# Mutations in an antibody Fv directed at a DUF4136 domain-containing protein

The target was a DUF4136 domain-containing protein from a Verrucomicrobiales bacterium: MKTLLCALLLTATLGCQSGSARVEQLFGGPQTMAALRAPDSTLAWRTSAKFAVKEGTETKGKLADYVILNGPVPVKESISTAIAGLLKKDIYEWNMAKGCEPIPGVAIEYTKGGDKLLIFFCFECDILLTYLNSKRVGGEDFDRIHRALAIEVKKIFTNDPAIQKL

The starting binder was an antibody Fv: VH: EVQLVESGGGLVQPGRSLKLSCLASGSTFSIFSMKWIRQAPGKGLEWVASISRTEAFIYYADTVKGRFTISRDNARNTLYLQMTSLRSEDTALYYCAADKSHKKYIDLDFWGPGTVVTVSS VL: EIVLTQSPTTMAASPGEKVTLNCLASSSIKFITWYQQKSGASPKLWIYGTSNLASGVPNRFSGSGSGTSYSLAISSMEAEDVATYYCLHSNVFTPATFGAGTKLELK

Backbone model:
């Protein structure tokens, strides 16, 4: 979303594109936001990239572009709701440039009515990636909610030393 | 430190194909995001294509989209650029370049010496 | 999508003069990267993250800017600074883009 859109004339029916419209687009549109708001189920995985896994380490398959280290783990509704509450707010620094390629350690999948919203989190980069039904639809920073997300993710992976150090 | 050496350049006729290679040594190739950058004689730098470490992020300049394919073989420490339907405006010195991903501030730290591609009738 | 416009296209400076090279982005960005290219050589990373000097870059160089306007400055021109300087914008989510370059010559 560019400042050019905000340079349009303000009218009674149209203003600048809002931050909530950009958040919807990050998650694949208004229907996908329903999966985030009121999912039928939520699952989580520990993930990595193939090149980052030590030779000889067994992986459990792939999620989109990444490899599974552990999971799925069902996510309690209270934790699922807390994470969704953080993500759906306009907390993003839109147009932030980062040179970091994410190697996500955590993936969370919100499922509703056959749609699967899969979100990867890289806490080293503070970058999340969004996939709708295995197709990448967005990516953005989460610097402003790093701590709050880490608190919730620690509740999911209680026996994971790397997660507990977040 | 990584050292990069391009090869596969040459003189070709318009409409033909050519495959460039970039061999990396001195460091683990798989930790680098890679780009092809070209420079026409007497002209500036032009980004051509990018491929991330995981290959999850692949991009092309509009001028080459649909004709060029970037790929990597991490087992062989080699980056490739497959060029098809070559045109005279593709004539340039082709560099491979690498960045070591960091949180905010990393760009192309390492460059090869380049390989020359000349597309002429 | 981002277009980088470098100015001036060519600049000449005497030894000891201050030099300022400009890079204008078509829309707001968070940082810029600068490269130095000497005649017949590969480009070298010069300034990253807008203001951080790459390894081996003399302290007479500095970078600054925000939003759409960025600059590279040399506090006192040296003969060895003769080169073409390019700005770059790149991130993991978008295609990369270079400015057209500024050729810095000795007066």
């Amino acid at each position: 979303m560019k400042t050019l859109l905000c340079a349009l004339l303000l009218t009674a029916t149209l203003g600048c594109q809002s931050g909530s419209a950009r958040v919807e687009q990050l998650f694949g549109g208004p229907q996908t936001m329903a999966a985030l708001r009121a999912p039928d189920s939520t699952l989580a995985w520990r993930t990595s990239a193939k090149f980052a896994v030590k030779e000889g380490t067994e992986t459990k398959g792939k999620l989109a572009d990444y490899v599974i280290l552990n999971g799925p783990v069902p996510v309690k509704e209270s934790i699922s709701t807390a994470i969704a509450g953080l993500l759906k707010k306009d907390i993003y620094e839109w147009n932030m440039a980062k040179g970091c390629e994410p190697i996500p350690g955590v993936a969370i999948e919100y499922t509703k009515g056959g749609d699967k919203l899969l979100i990867f989190f890289c806490f080293e980069c503070d970058i999340l990636l969004t996939y709708l039904n295995s197709k990448r639809v967005g990516g953005e920073d989460f610097d402003r909610i790093h701590r709050a997300l880490a608190i919730e993710v620690k509740k999911i992976f209680t026996n994971d030393p790397a997660i507990q150090k977040l | 430190e990584v050292q990069l050496v391009e090869s596969g350049g040459g003189l070709v006729q318009p409409g033909r194909s050519l495959k460039l290679s970039c061999l990396a040594s001195g460091s683990t190739f798989s930790i680098f995001s890679m780009k092809w950058i070209r420079q026409a004689p007497g002209k500036g730098l032009e980004w051509v294509a990018s491929i991330s470490r995981t290959e999850a992020f692949i991009y092309y300049a509009d001028t080459v989209k649909g004709r060029f394919t970037i790929s990597r073989d991490n087992a062989r420490n080699t980056l490739y650029l497959q060029m098809t339907s070559l045109r005279s405006e593709d004539t340039a010195l082709y560099y491979c370049a690498a960045d070591k991903s960091h949180k905010k501030y990393i760009d192309l730290d390492f460059w090869g010496p380049g390989t020359v591609v000349t597309v002429s009738s | 999508e981002i277009v980088l416009t470098q100015s001036p296209t060519t600049m000449a400076a005497s030894p000891g003069e201050k030099v300022t090279l400009n890079c204008l982005a078509s829309s707001s960005i968070k940082f810029i990267t600068w490269y130095q290219q000497k005649s017949g050589a590969s480009p070298k990373l010069w300034i990253y993250g807008t203001s951080n000097l790459a390894s081996g870059v003399p302290n007479r160089f500095s970078g600054s800017g925000s939003g759409t306007s960025y600059s590279l400055a040399i506090s006192s021109m040296e003969a060895e600074d003769v080169a073409t300087y390019y700005c770059l914008h790149s991130n993991v989510f978008t295609p990369a883009t270079f400015g057209a370059g500024t050729k810095l010559e000795l007066k």

All structures and outcomes were computational predictions, untested by experiment. Numbering is sequential along each chain; binder residues are marked VH or VL, and unmarked residues belong to the target.

The site comprised a target loop from Glu93 to Ile103, strand residues including Ile127, Leu129 and Arg136, and the helical Phe51. Initially, CDR-H2 gathered around Glu101, CDR-H3 met the backbone of Cys100, and VL covered Asn95 to Ala97 and part of the strands. Each variant was made from, and compared with, the best design so far, termed the template.

## Tyrosine in place of VH Phe57

The variant with tyrosine in place of VH Phe57 was predicted to bind far less avidly than the template. The phenylalanine had packed against Glu101, Pro102, Leu129 and Arg136. An added hydroxyl may have been hard to accommodate in this partly nonpolar niche, but the variant could not be placed reliably enough to tell.

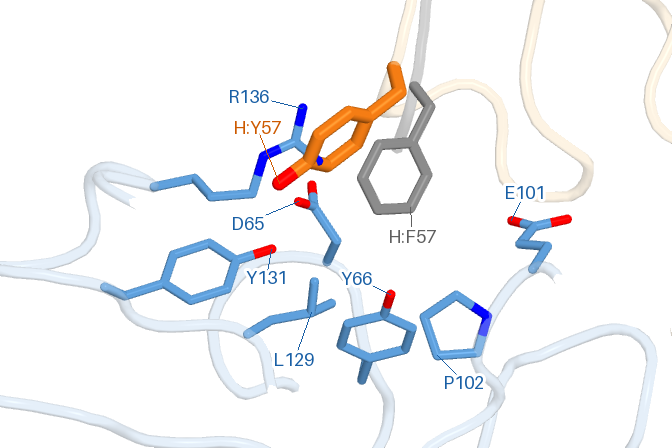
Tyrosine (new side chain, orange) in place of VH Phe57 (old, gray), laid onto the earlier pose, with target residues (blue) including Glu101, Pro102, Leu129 and Arg136. Here and below, any dashes link polar atoms that lie close in one sampled model; the text goes by what most predictions agree on, which may be fewer bonds.

## Lysine in place of VL Val92

Lysine in place of VL Val92 gave what was likely a poorer binder than the template. The valine had grazed Lys98, Cys100, Glu101, Pro102 and Ile127. The new complex was too uncertain to interpret, although a charge near proline and isoleucine could have been costly to bury.

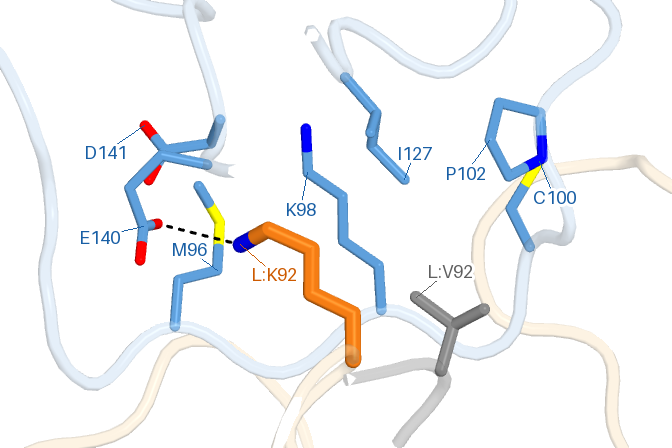
Lysine in place of VL Val92, with target residues including Lys98, Pro102 and Ile127.

## Isoleucine in place of VL Val92

With isoleucine in place of VL Val92, predicted binding improved, and this variant became the template. Isoleucine packed against Glu101, which valine had only brushed. Elsewhere, VH Lys104 gained a backbone hydrogen bond with Gly99 and VL Lys30 met Ala97, while VH Arg53 stopped packing against Glu101. Taken with the lysine result, this suggested that extra reach helped if the side chain stayed nonpolar.

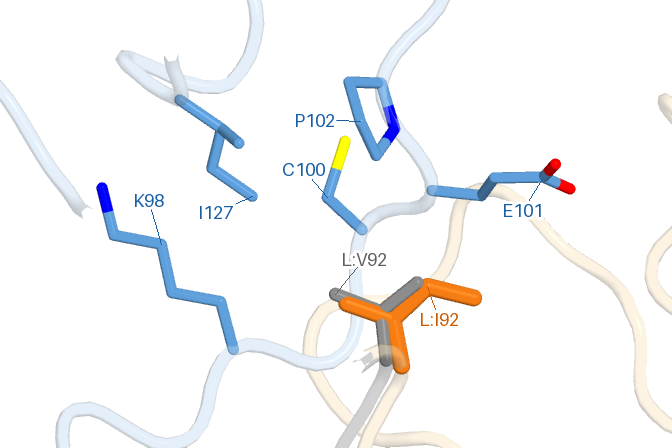
Isoleucine in place of VL Val92, with target Lys98, Cys100, Glu101, Pro102 and Ile127.

## Threonine in place of VH Arg53 and leucine in place of VH Lys104

The variant with threonine in place of VH Arg53 and leucine in place of VH Lys104 was expected to bind less avidly than the template. Threonine still touched Phe51 and hydrogen-bonded to Glu101, but lacked arginine's salt bridge to Glu101, its bond to that residue's backbone and its contact with Ile103. Leucine preserved the backbone bond with Gly99. The lost charge pair was a plausible cause, though the mutations were not separated.

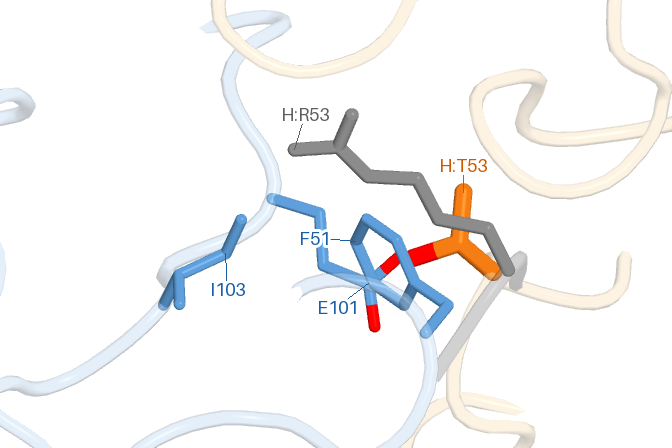
Threonine in place of VH Arg53, with target Phe51, Glu101 and Ile103.

## Leucine in place of VH Ala56

Leucine in place of VH Ala56 yielded a better predicted binder and was carried forward. It kept alanine's contact with Asp65 and backbone hydrogen bond to Arg136, and also reached Tyr66. Packing against Ala97 shifted from VL Lys30 and VL Phe31 to VL His89. The longer nonpolar side chain probably helped by covering an aromatic residue beyond the reach of a methyl group.

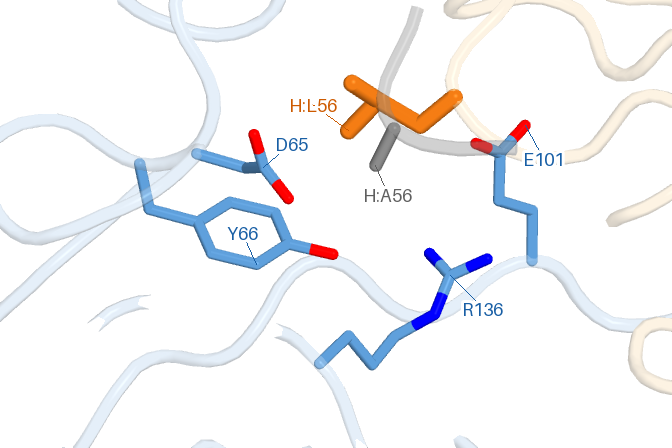
Leucine in place of VH Ala56, with target Asp65, Tyr66, Glu101 and Arg136.

## Tyrosine in place of VL Ser90

With tyrosine in place of VL Ser90, computed binding improved, giving a new template. Serine had skimmed Ala97 and Lys98, whereas tyrosine formed a backbone-to-backbone hydrogen bond with Lys98. The ring may therefore have acted indirectly, by positioning CDR-L3. In CDR-H3, VH Lys103 gained packing against Glu124, while backbone bonds to Cys100 and Glu101 and a contact with Gly99 were lost, so the contacts explained the gain only partly.

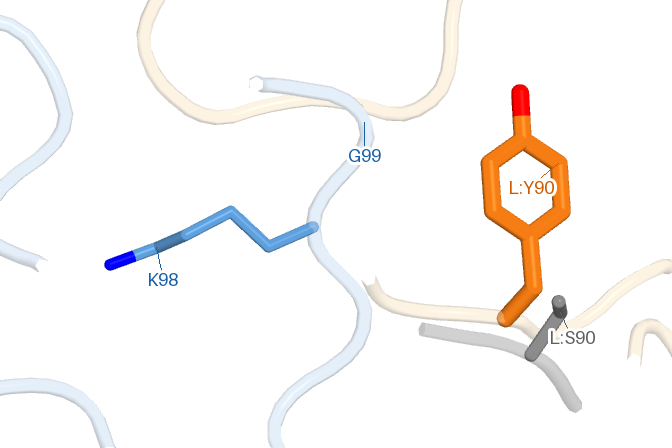
Tyrosine in place of VL Ser90, with target Lys98 and Gly99.

## Serine in place of VH Thr54

The variant with serine in place of VH Thr54 was predicted to bind less avidly than the template. Serine retained the Phe51 contact and the hydrogen bonds to Glu101 but no longer packed against the glutamate. Neighbouring VH Arg53 also lost its salt bridge to Glu101 and its bond to that residue's backbone. Threonine's methyl group thus seemed to help organize this polar cluster.

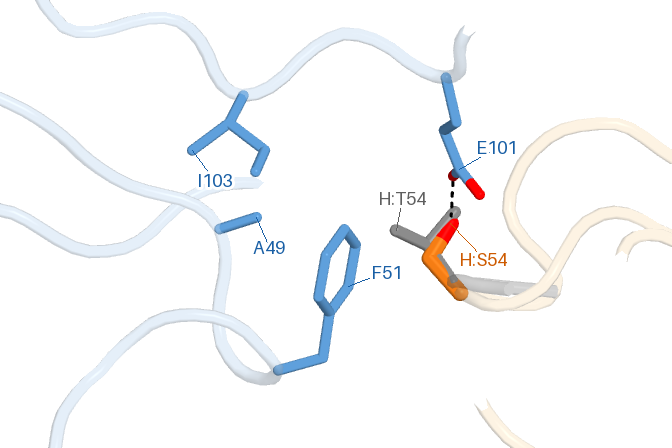
Serine in place of VH Thr54, with target Ala49, Phe51, Glu101 and Ile103.

## Glycine in place of VH Ile106 and arginine in place of VH Leu108

Glycine in place of VH Ile106, with arginine in place of VH Leu108, produced a far poorer predicted binder than the template. Isoleucine had lightly touched Ala97 to Gly99, whereas glycine made no lasting contact, nor did either residue at VH position 108. VL Ile2 lost its packing against Asn95, and VL His89 its hydrogen bond to the same residue. Removing hydrophobic side chains may have unsettled CDR-H3, but neither mutation could be blamed alone.

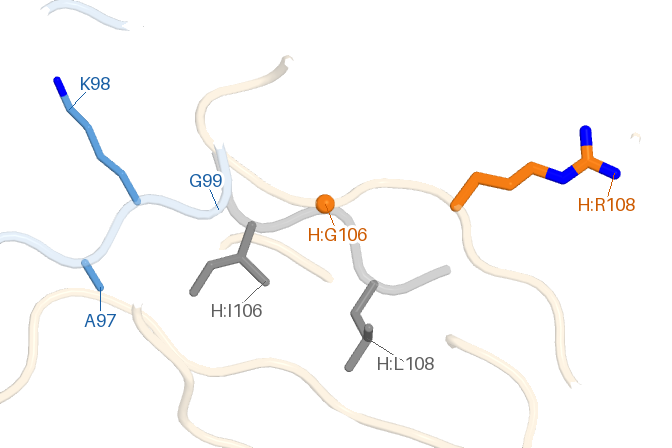
Glycine in place of VH Ile106 and arginine in place of VH Leu108, with target Ala97, Lys98 and Gly99.

## Asparagine in place of VH His102

With asparagine in place of VH His102, modelled binding deteriorated. Histidine had made glancing contact with Gly99 and Cys100, and asparagine only with Cys100. CDR-H3 regained backbone bonds to Cys100 and Glu101, while VH Lys103 lost packing against Glu124 and VL Phe31 against Met96. These mixed changes offered no clear explanation.

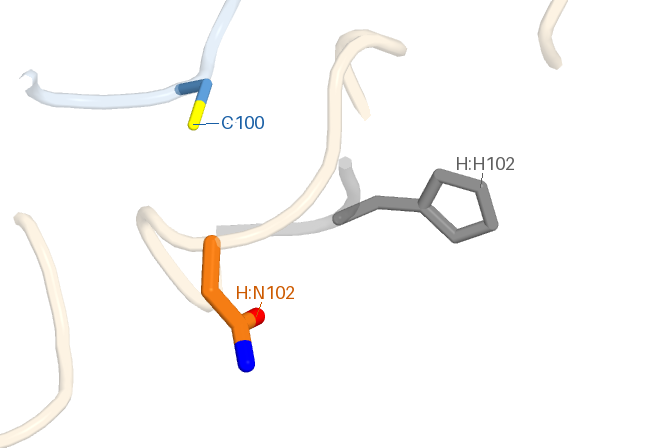
Asparagine in place of VH His102, with target Cys100 and the old binder laid onto the new pose.

## Glycine in place of VL Ser28

The variant with glycine in place of VL Ser28 was expected to bind less avidly than the template. Serine had lain at the fringe of Trp94 and Asn95, and glycine only grazed Asn95. However, VL Ile2 lost its packing against Asn95, VL His89 its packing against Ala97, and VL Tyr90 its bond with Lys98. A more flexible CDR-L1 may have loosened the surrounding VL surface.

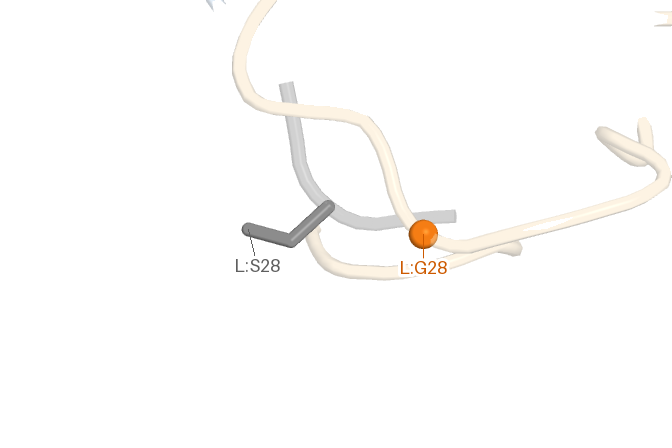
Glycine in place of VL Ser28, with no target residue near enough to draw.

## Valine in place of VH Ile106 and tyrosine in place of VL Phe31

Valine in place of VH Ile106, with tyrosine in place of VL Phe31, made a better predicted binder, and both entered the template. Valine packed against Ala97 and Lys98, which isoleucine had merely brushed, while tyrosine kept phenylalanine's contact with Met96. CDR-H3 gained backbone hydrogen bonds with Gly99, Cys100 and Glu101, although VH Lys103 and VL Ile2 lost their packing against Glu124 and Asn95, respectively. The smaller branched residue may have let the backbones approach, but its contribution could not be separated from that of tyrosine.

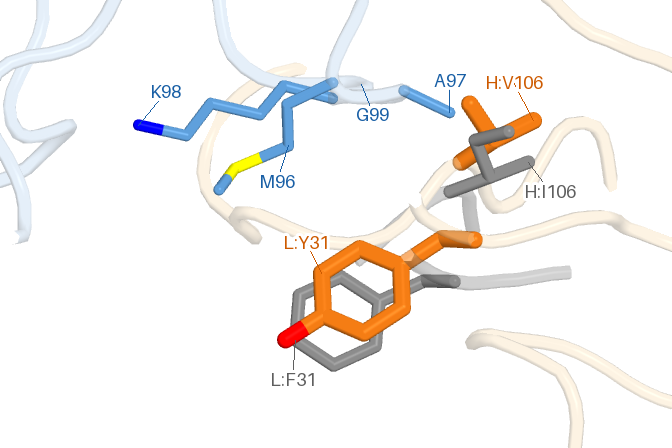
Valine in place of VH Ile106 and tyrosine in place of VL Phe31, with target Met96 to Gly99.

## Arginine in place of VH Ser52 and leucine in place of VL Tyr90

With arginine in place of VH Ser52 and leucine in place of VL Tyr90, predicted binding deteriorated sharply. Serine had packed against and hydrogen-bonded to Glu101, and the tyrosine backbone had paired with that of Lys98. No dependable structure emerged for the variant. Arginine may have been too bulky despite its complementary charge, although losing tyrosine could also have been responsible.

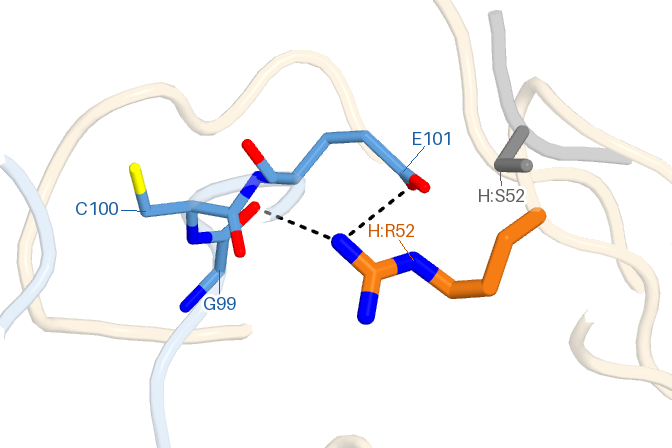
Arginine in place of VH Ser52, with target Gly99, Cys100 and Glu101.

## Threonine in place of VL Asn91

The variant with threonine in place of VL Asn91 was computed to bind less avidly than the template. Asparagine had hydrogen-bonded to the Met96 backbone and rested against Ala97 and Lys98; threonine packed only against Asn95. CDR-H2 also lost some contacts with Glu101 and Ile103. The shorter, branched side chain apparently could not reproduce the geometry of the amide.

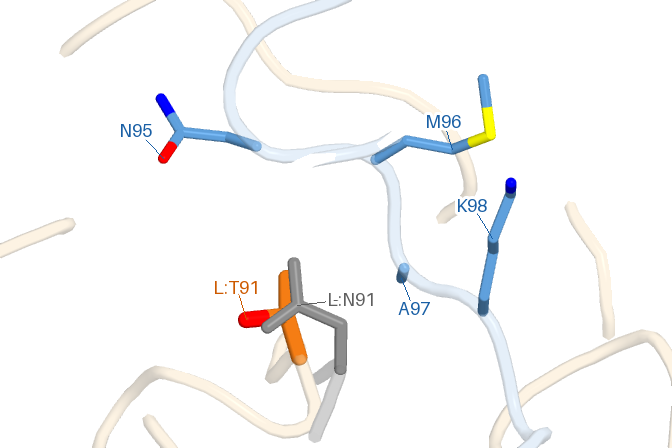
Threonine in place of VL Asn91, with target Asn95 to Lys98.

## Asparagine in place of VL Tyr31

Asparagine in place of VL Tyr31 gave a poorer predicted binder than the template. It gave up the packing against Met96 and scarcely reached Ala97, while VH Lys104 lost its bond with Gly99 and its packing against Asp126. Phenylalanine and tyrosine had both engaged Met96, suggesting that the methionine favored an aromatic face over a small polar amide.

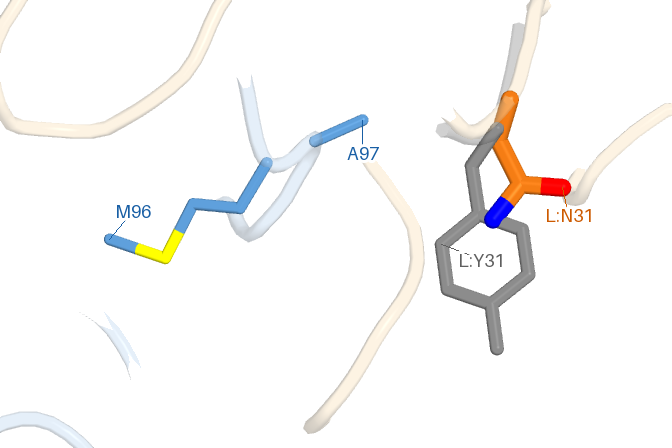
Asparagine in place of VL Tyr31, with target Met96 and Ala97.

## Serine in place of VL Asn91

With serine in place of VL Asn91, modelled binding weakened. The hydrogen bond to Met96 disappeared, leaving only marginal contact with Met96 to Lys98, and VH Arg53 lost its salt bridge to Glu101. As with threonine, a short hydroxyl-bearing side chain seemed unable to replace the amide.

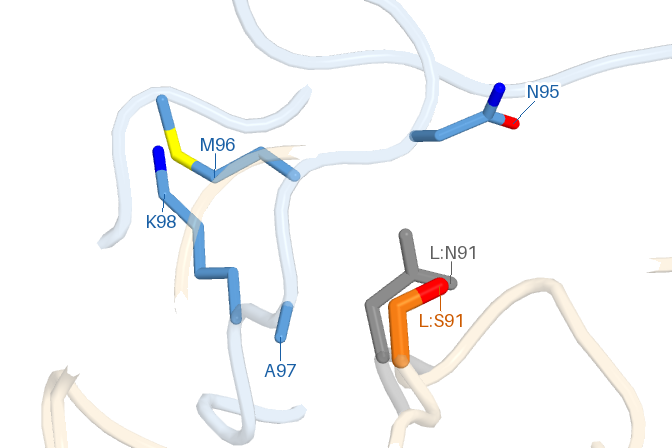
Serine in place of VL Asn91, with target Asn95 to Lys98.

## Asparagine in place of VH His102, in a later template

The variant with asparagine in place of VH His102 was now predicted to bind about as well as the template, which was retained. Both residues only skimmed Cys100. The earlier penalty may have depended on the surrounding sequence, but the contacts did not show how.

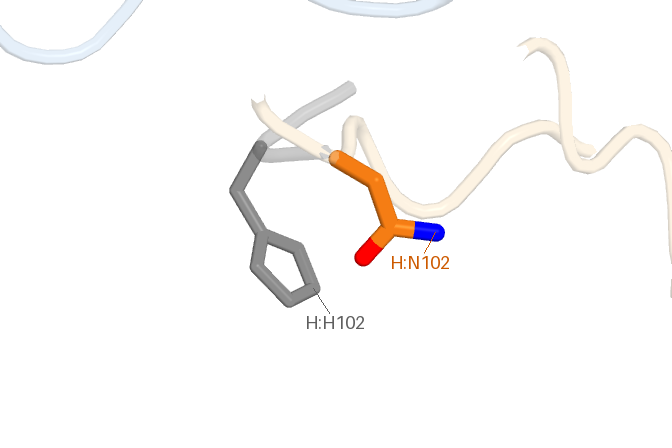
Asparagine in place of VH His102, with the old binder laid onto the new pose and no target residue near enough to draw.

## The resulting design and the preferences of the target

The best design combined VH Leu56, VH Val106, VL Tyr31, VL Tyr90 and VL Ile92. It had a confidently modelled interface and was predicted to bind far better than the starting Fv.

Its sequence was: VH: EVQLVESGGGLVQPGRSLKLSCLASGSTFSIFSMKWIRQAPGKGLEWVASISRTELFIYYADTVKGRFTISRDNARNTLYLQMTSLRSEDTALYYCAADKSHKKYVDLDFWGPGTVVTVSS VL: EIVLTQSPTTMAASPGEKVTLNCLASSSIKYITWYQQKSGASPKLWIYGTSNLASGVPNRFSGSGSGTSYSLAISSMEAEDVATYYCLHYNIFTPATFGAGTKLELK

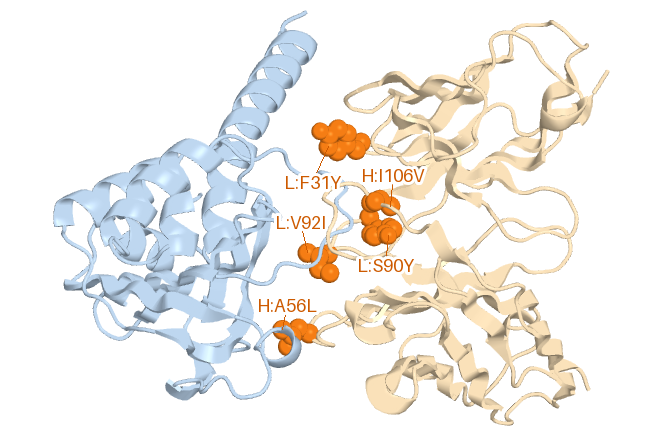
The whole final complex, with the target pale blue, the binder pale orange and side chains differing from the start as orange spheres.

The predictions favored a binder that surrounded Glu101 and followed the backbone of the loop leading to it. Around Glu101, this meant a small hydroxyl at VH Ser52, a positive charge at VH Arg53 and both hydroxyl and methyl at VH Thr54. Nonpolar packing came from VH Leu56, VH Phe57 and VL Ile92, with the unvaried VL Phe93 covering Ile127 and Leu129. Along the loop, the preferred design placed an aromatic ring at VL position 31, an amide at VL position 91 and a compact hydrophobic residue at VH position 106. VL Tyr90 and CDR-H3 paired with the backbone from Lys98 to Glu101, and VH Lys104 formed salt bridges with Asp126 and Asp143.

The predictions disfavored a hydroxyl on VH Phe57, lysine at VL position 92, glycine at VL position 28, and smaller replacements for VH Thr54, VL Tyr31 or VL Asn91. Bulk at VH position 52, loss of charge at VH positions 53 and 104, and loss of hydrophobic side chains at VH positions 106 and 108 also appeared unfavorable, although that evidence came only from paired mutations.